How do you grip a protein surface made largely of loops and crowded with negative charge? That is the problem at this site on a methyltransferase from Nocardiopsaceae. Aspartates and glutamates lie next to aromatic and aliphatic side chains, so a binder has to cover the greasy patches without burying acids that have no partner.

The target sequence is: MAAIEADTEAIGFTMACEEPVGRLLRALAAAKPGGRLLELGTGTGAGTAWLLAGMDGQTTLDTLDHDPEALAVARRHHGGDPRVTIHEADGGSWLADRVGAPGYDLVFADTWPGKYTHRDEALSLVRRGGFYVVDDLDRQPEGAVPDDHRSAVDALVADLESRTGWAVLPLLGWSCGVLVLVRT

We start from this 94-residue helical minibinder: HGLTPAEVHRLLTNSPRYREAMNEFRVLKLMADFLDHVLRERAKREGETDEIKAAMAELREWRARENNALHAKHRPILEAHRSGDPDEMLRAIS

Backbone model:
Amino acid sequence: MAAIEADTEAIGFTMACEEPVGRLLRALAAAKPGGRLLELGTGTGAGTAWLLAGMDGQTTLDTLDHDPEALAVARRHHGGDPRVTIHEADGGSWLADRVGAPGYDLVFADTWPGKYTHRDEALSLVRRGGFYVVDDLDRQPEGAVPDDHRSAVDALVADLESRTGWAVLPLLGWSCGVLVLVRT
Amino acid sequence: HGLTPAEVHRLLTNSPRYREAMNEFRVLKLMADFLDHVLRERAKREGETDEIKAAMAELREWRARENNALHAKHRPILEAHRSGDPDEMLRAIS
């Protein structure tokens, strides 16, 4: 939403969510009426706003981030919405503590924990028929980001595209590069 | 020139200027998230020493400065997109 973007700029943070990805998140959230959604990487709450826009009154969203400054923005915009719970937590620890918890209908993994590390834990939280979504997968030119990051992205894509028990929708080359997995 | 608002929006978001802006913001995010991950893994191994806390604070300040610089650099295309006005969008990509 524009107000979130303005507050994000006011504290010197970047806009966190590209509009095509946001529209996708909204559509996937709408496909799960009364569902349980998880966002790993609240940031300033831009992706949170897109998810909330697709949710009905019975859908719930857990969103978490470790960055208290970004979360202050997210709480300012979403703290009054009873459908969302905003957690300040280490993502790896949060995921490890919840292996075997009641499943989610959608997991959006927008931080290192749940995407590049603790991926198996994050995938394990997705209910049958649920979604796992990752973005920012387009390969960056050599030198633009550290080689370790580029390698992590390549490994993530290769791993997710090879997973049995999941139907993979590859949107590589669209927007920032996205994969949507549906647990079968 | 006979274009719908949706068609103009797609022209803007596919334009070289807009794609450059989005890619530069994406690179900043990717770099910041990676460095944050590295520092947080160090903290798990070594504890949150004063050195690690200072490095985390420096990363936050660096990210904020770079983000502000990118907003200033790309302000015309970013403001056109935020406006939602097809005439402003067409002007920004011309």

Every structure and binding effect here is predicted by computer, and none is measured.

The binder's helix 2 supplies most of the interface, with help from helix 3. Each round mutates the best design so far, called the parent, and compares the variant with it.

Round 1. What verdict would you give R26I and K44A for binding the target?

Result: Unfavourable; predicted binding goes down. In the parent, these helix 2 residues form salt bridges, R26 with the target's E18 and D136, and K44 with its D90. The variant has no reliable bound structure. Lost charge pairing is a plausible cause, though the two mutations cannot be separated.

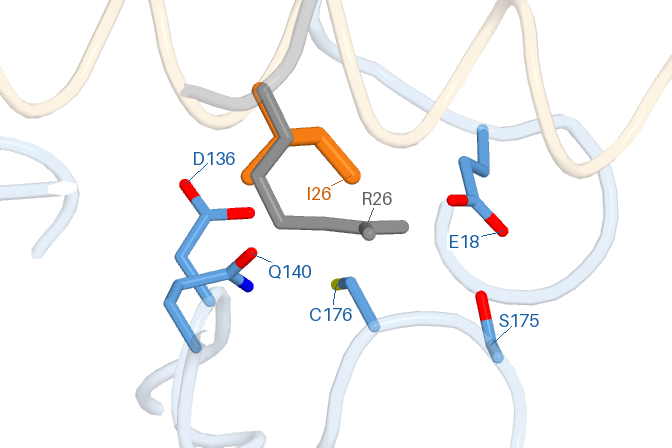
R26I near the target's E18, D136 and C176, with the old side chain in gray, the new one in orange and target residues in blue. These views use one predicted model apiece and draw its polar contacts as dashes; a bond that most other predictions lack is treated as absent in the text.

Round 2. Following F25A, R26G, D33R and F34M, how does the binder compare with the parent?

Result: It is predicted to bind far worse. Along the parent's helix 2, F25 rests on the target's T14, D33 grazes its W112, and F34 nestles among its W112, P146, D148 and H149. No convincing complex emerges, perhaps because both aromatic rings disappear along with the charge of the binder's R26.

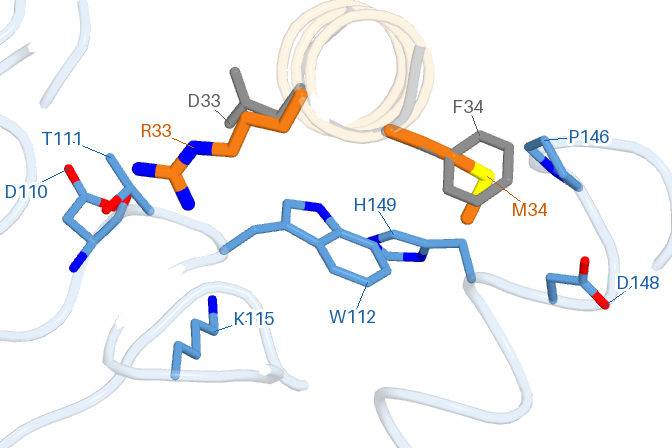
F34M and D33R near the target's D110, W112, P146 and H149.

Round 3. Do R26Y and M31F make this a better binder?

Result: No, predicted binding is about the same. The binder's Y26 gives up the arginine's salt bridges but still lies against the target's C176. F31 packs against the target's V145 and P146, which methionine only brushed, and the binder's F25 gains contact with the target's M15. Added packing may offset the lost charge.

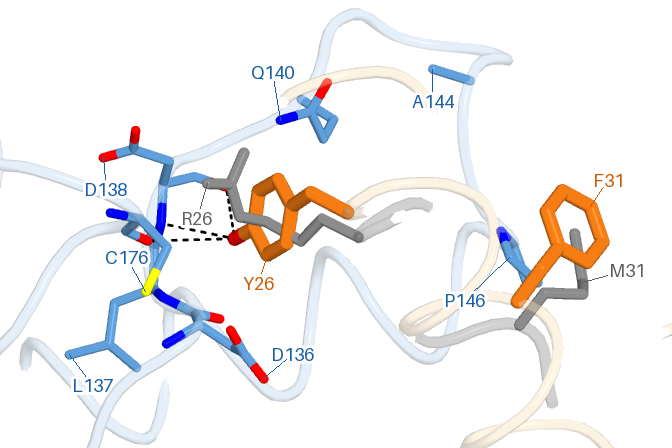
R26Y and M31F near the target's D136, P146 and C176.

Round 4. Suppose R63V and N68E are introduced into helix 3. What happens to binding?

Result: It is expected to weaken sharply. The parent's R63 only skims the target's G12 and T14, and N68 only skims its E9, so these contacts do not explain the drop. The variant cannot be placed reliably; making the binder more negative beside an acidic surface may be to blame.

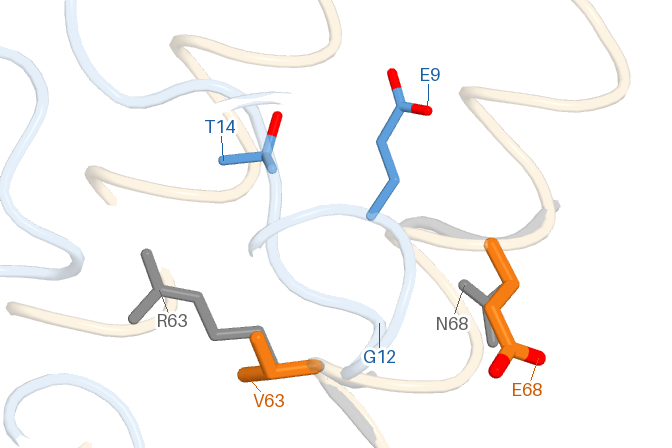
R63V and N68E near the target's E9, G12 and T14.

Round 5. Do M31F, F34I, A64L and N67K hurt binding?

Result: Yes, badly, by prediction. In the parent, A64 sits against the target's G12, while N67 hydrogen bonds to the backbone of its G12 and F13. The variant finds no dependable fit. Since M31F is tolerated in round 3, suspicion falls on losing the binder's F34 ring or crowding that target loop.

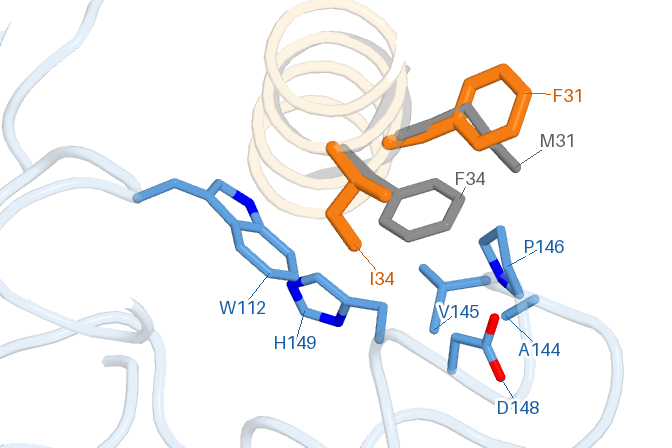
F34I and M31F near the target's W112, V145, P146 and H149.

Round 6. What is your verdict on F34S and H37F?

Result: Strongly unfavourable; computed binding falls a long way. The parent's F34 and H37, a helical turn apart, both lean on the target's W112. The variant's placement is uncertain, but serine is probably too small to fill the phenylalanine's space, and a new phenyl ring nearby does not appear to compensate.

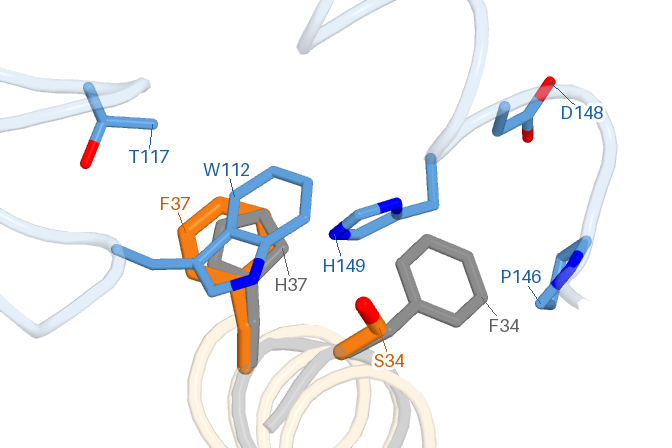
F34S and H37F near the target's W112, P146 and H149.

Round 7. With K29Y and R82N, how does the binder measure up to the parent?

Result: It is modelled as binding far worse. The parent's K29, on helix 2, pairs with the target's D110 and D136, while R82, on helix 3, pairs with its E9. Neither replacement is charged, which could explain why no trustworthy bound arrangement appears.

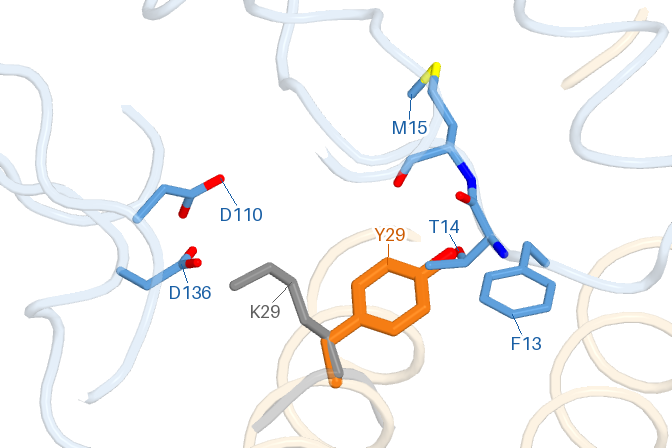
K29Y near the target's T14, D110 and D136.

Round 8. Do A32V and D33L make for a better binder?

Result: Yes, predicted binding improves, and this variant becomes the parent. On helix 2, position 32 has no steady target contact before or after. L33 lightly touches the target's D110 and W112, where aspartate grazed only the tryptophan.

The larger changes lie elsewhere. The binder's L28 takes over from F25 against the target's T14, and R63 gains packing on the target's F13 and a salt bridge to its D67, while the binder's R26 loses its bridge to the target's D136. The benefit may therefore come from a resettling of the interface.

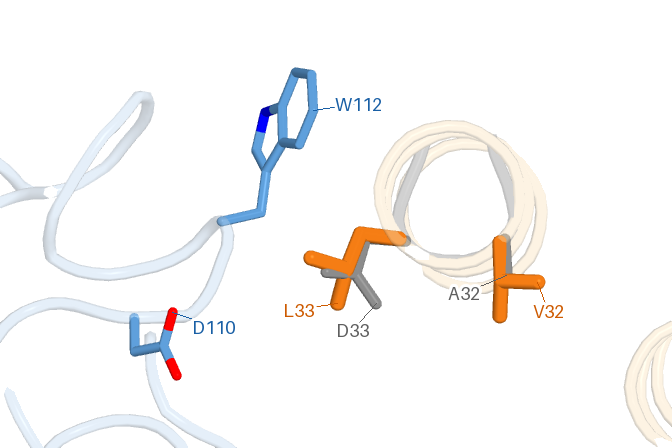
D33L and A32V with the target's D110 and W112.

Round 9. Suppose the binder takes on N23S, H37L, R40H and R63V. What happens to its binding?

Result: It is predicted to weaken greatly. The parent's N23 hardly reaches the target's Q140, but the others are well engaged: H37 hydrogen bonds to the target's W112, R40 holds its H66 and D90, and R63 contacts its F13, T14 and D67. Removing these polar partners together probably explains the lack of a credible complex.

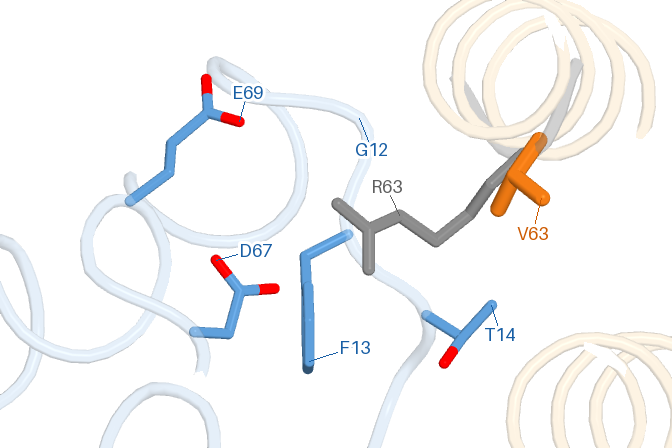
R63V near the target's F13, T14 and D67.

Round 10. Do F25L and M31R hurt binding?

Result: No, they are predicted to help greatly, and both are carried forward. L25 keeps the phenylalanine's contact with the target's M15. R31 lies along the target's V145, whereas methionine also covered its P146. Elsewhere on helix 2, V27 now meets the target's A144, and K29 and V32 meet its T14, although the binder's N67 stops packing against the target's G12. Better seating and added positive charge may both contribute.

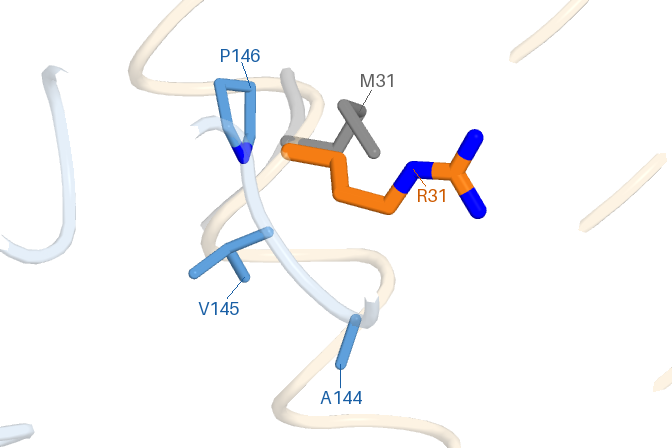
M31R near the target's A144, V145 and P146.

Round 11. How would you judge L33I, R40Y, H81R and R82N?

Result: Neutral; predicted binding is flat, and the parent stays. I33 packs more fully on the target's W112. Y40 stays against the target's H66 and swaps a salt bridge to its D90 for a hydrogen bond. N82 loses the bridges to the target's E5 and E9, but R81 picks up that E5 in place of the histidine's bond to the target's E19, a possible compensation. Tolerating R82N here hints that K29Y is the costlier mutation in round 7.

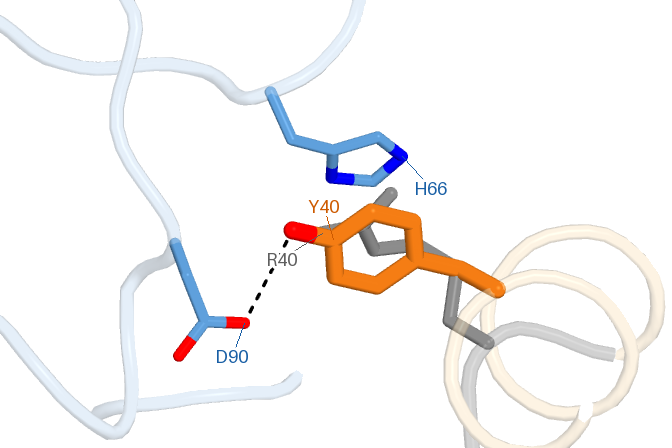
R40Y near the target's H66 and D90.

Round 12. After H9R, L33E, R60K and A64R, how does binding compare with the parent's?

Result: It is predicted to be comparable. On helix 1, R9 turns a hydrogen bond with the target's E19 into a salt bridge, but approaches the target's positive R23. E33 likewise sits near like charges, the target's D110 and D136. K60 keeps the bridge to the target's E69 but not its D67, and R64 packs on its G12, which alanine only brushed. Gains and penalties seem to cancel.

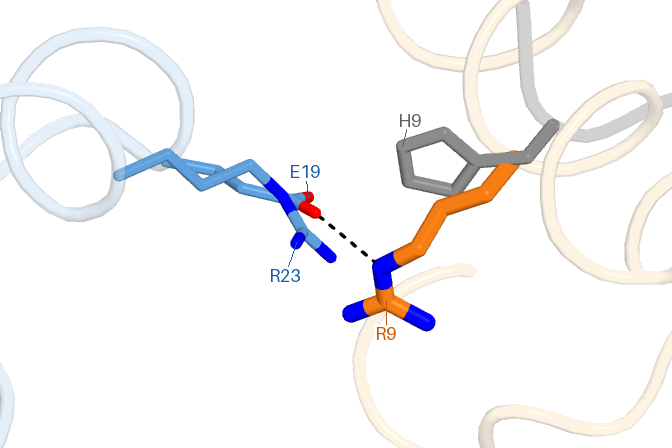
H9R near the target's E19 and R23.

Round 13. Do V27L, R31V, H37I and R60Y improve the binder?

Result: No, they are predicted to make it much worse. The parent's V27, R31 and H37 rest on the target's A144, V145 and W112 respectively, and R60 bridges to its D67 and E69. The variant has no well-defined bound position. Reshaped packing and the loss of positive charge are both reasonable suspects.

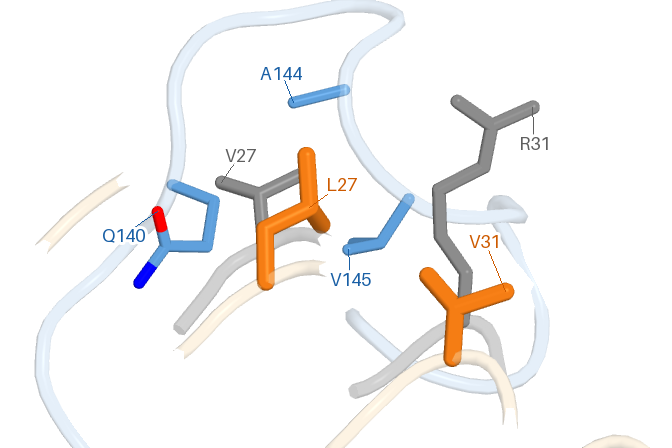
V27L and R31V near the target's Q140, A144 and V145.

Round 14. Suppose L33D and D50P are introduced. What happens to binding?

Result: Little change is predicted, so the parent stays. D33 grazes the target's W112 just as leucine does, and position 50, in helix 3, makes no lasting contact either way. The binder's R60 loses its bridge to the target's D67 at no evident cost. Leucine looks dispensable in this background, hinting that A32V matters more in round 8.

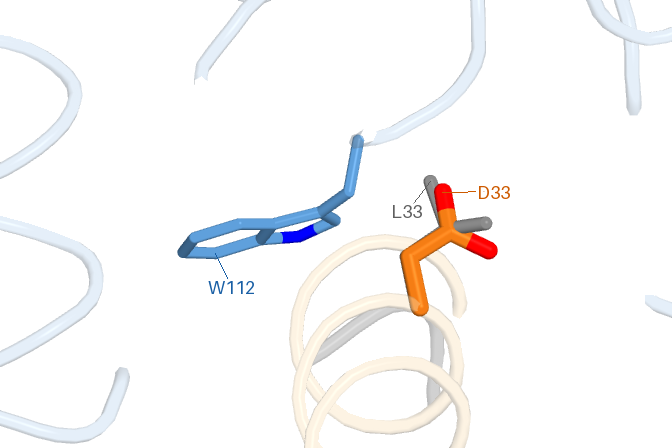
L33D near the target's W112.

Round 15. Do L33D, L35Y, D50P and N67S hurt binding?

Result: No, they help predicted binding, and all are kept. Y35, on helix 2, reaches the target's P146, where leucine had no steady contact. S67, on helix 3, preserves the hydrogen bond to the target's F13 backbone and adds packing on its G12. Because L33D and D50P are neutral together in round 14, the gain probably comes from L35Y, N67S or both.

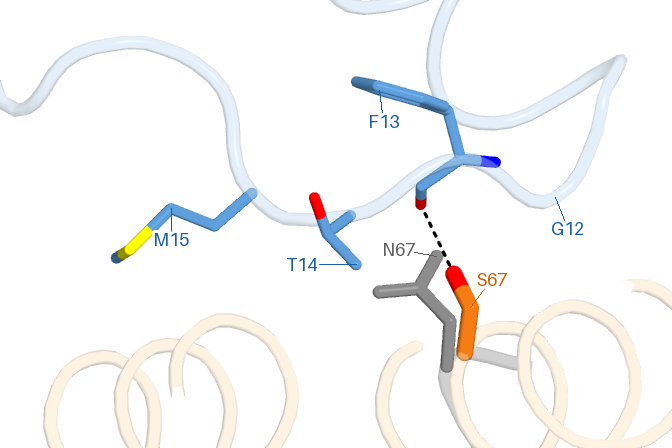
N67S near the target's G12 and F13.

The round 15 variant is the best overall, predicted to bind far better than the start, with a confidently modelled interface. It carries F25L, M31R, A32V, L35Y, D50P and N67S, with position 33 back at its original aspartate.

Its sequence is: HGLTPAEVHRLLTNSPRYREAMNELRVLKLRVDFYDHVLRERAKREGETPEIKAAMAELREWRARESNALHAKHRPILEAHRSGDPDEMLRAIS

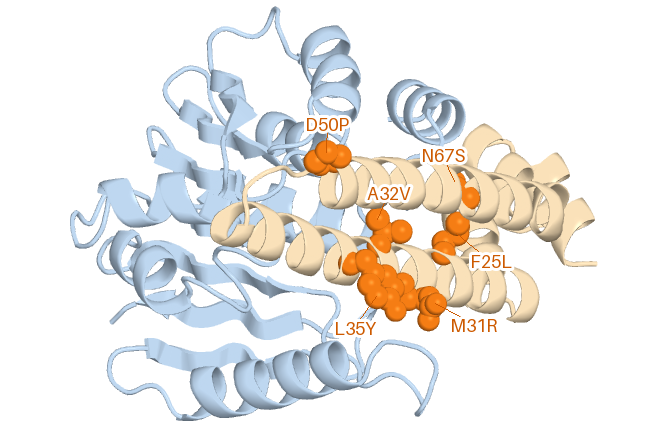
The whole final complex, with the target in pale blue, the binder in pale orange and side chains that differ from the start as orange spheres.

What does this target want from a binder? The predictions favour positive side chains facing its acids: K29 at the target's D110 and D136, R26 at its E18, R40 and K44 at its D90, and R60 and R63 around its D67 and E69. Tyrosine can stand in at binder position 26 or 40, where it keeps some packing, at least alongside other mutations.

They also favour close packing along helix 2, with F34 and H37 against the target's W112, compact hydrophobic L25 and V32 on its M15 and T14, and V27, R31 and Y35 along its A144 to P146 loop. On helix 3, a small hydrogen-bonding residue at 67 suits the target's backbone at G12 and F13. Binder position 33 is forgiving, accepting aspartate, glutamate, leucine or isoleucine.

The predictions disfavour stripping positive charge without compensating contacts, and every variant that replaces the binder's K29, F34, H37 or R63 fares far worse. Those mutations always come with others, so individual blame is uncertain, but these are the residues to be most wary of changing.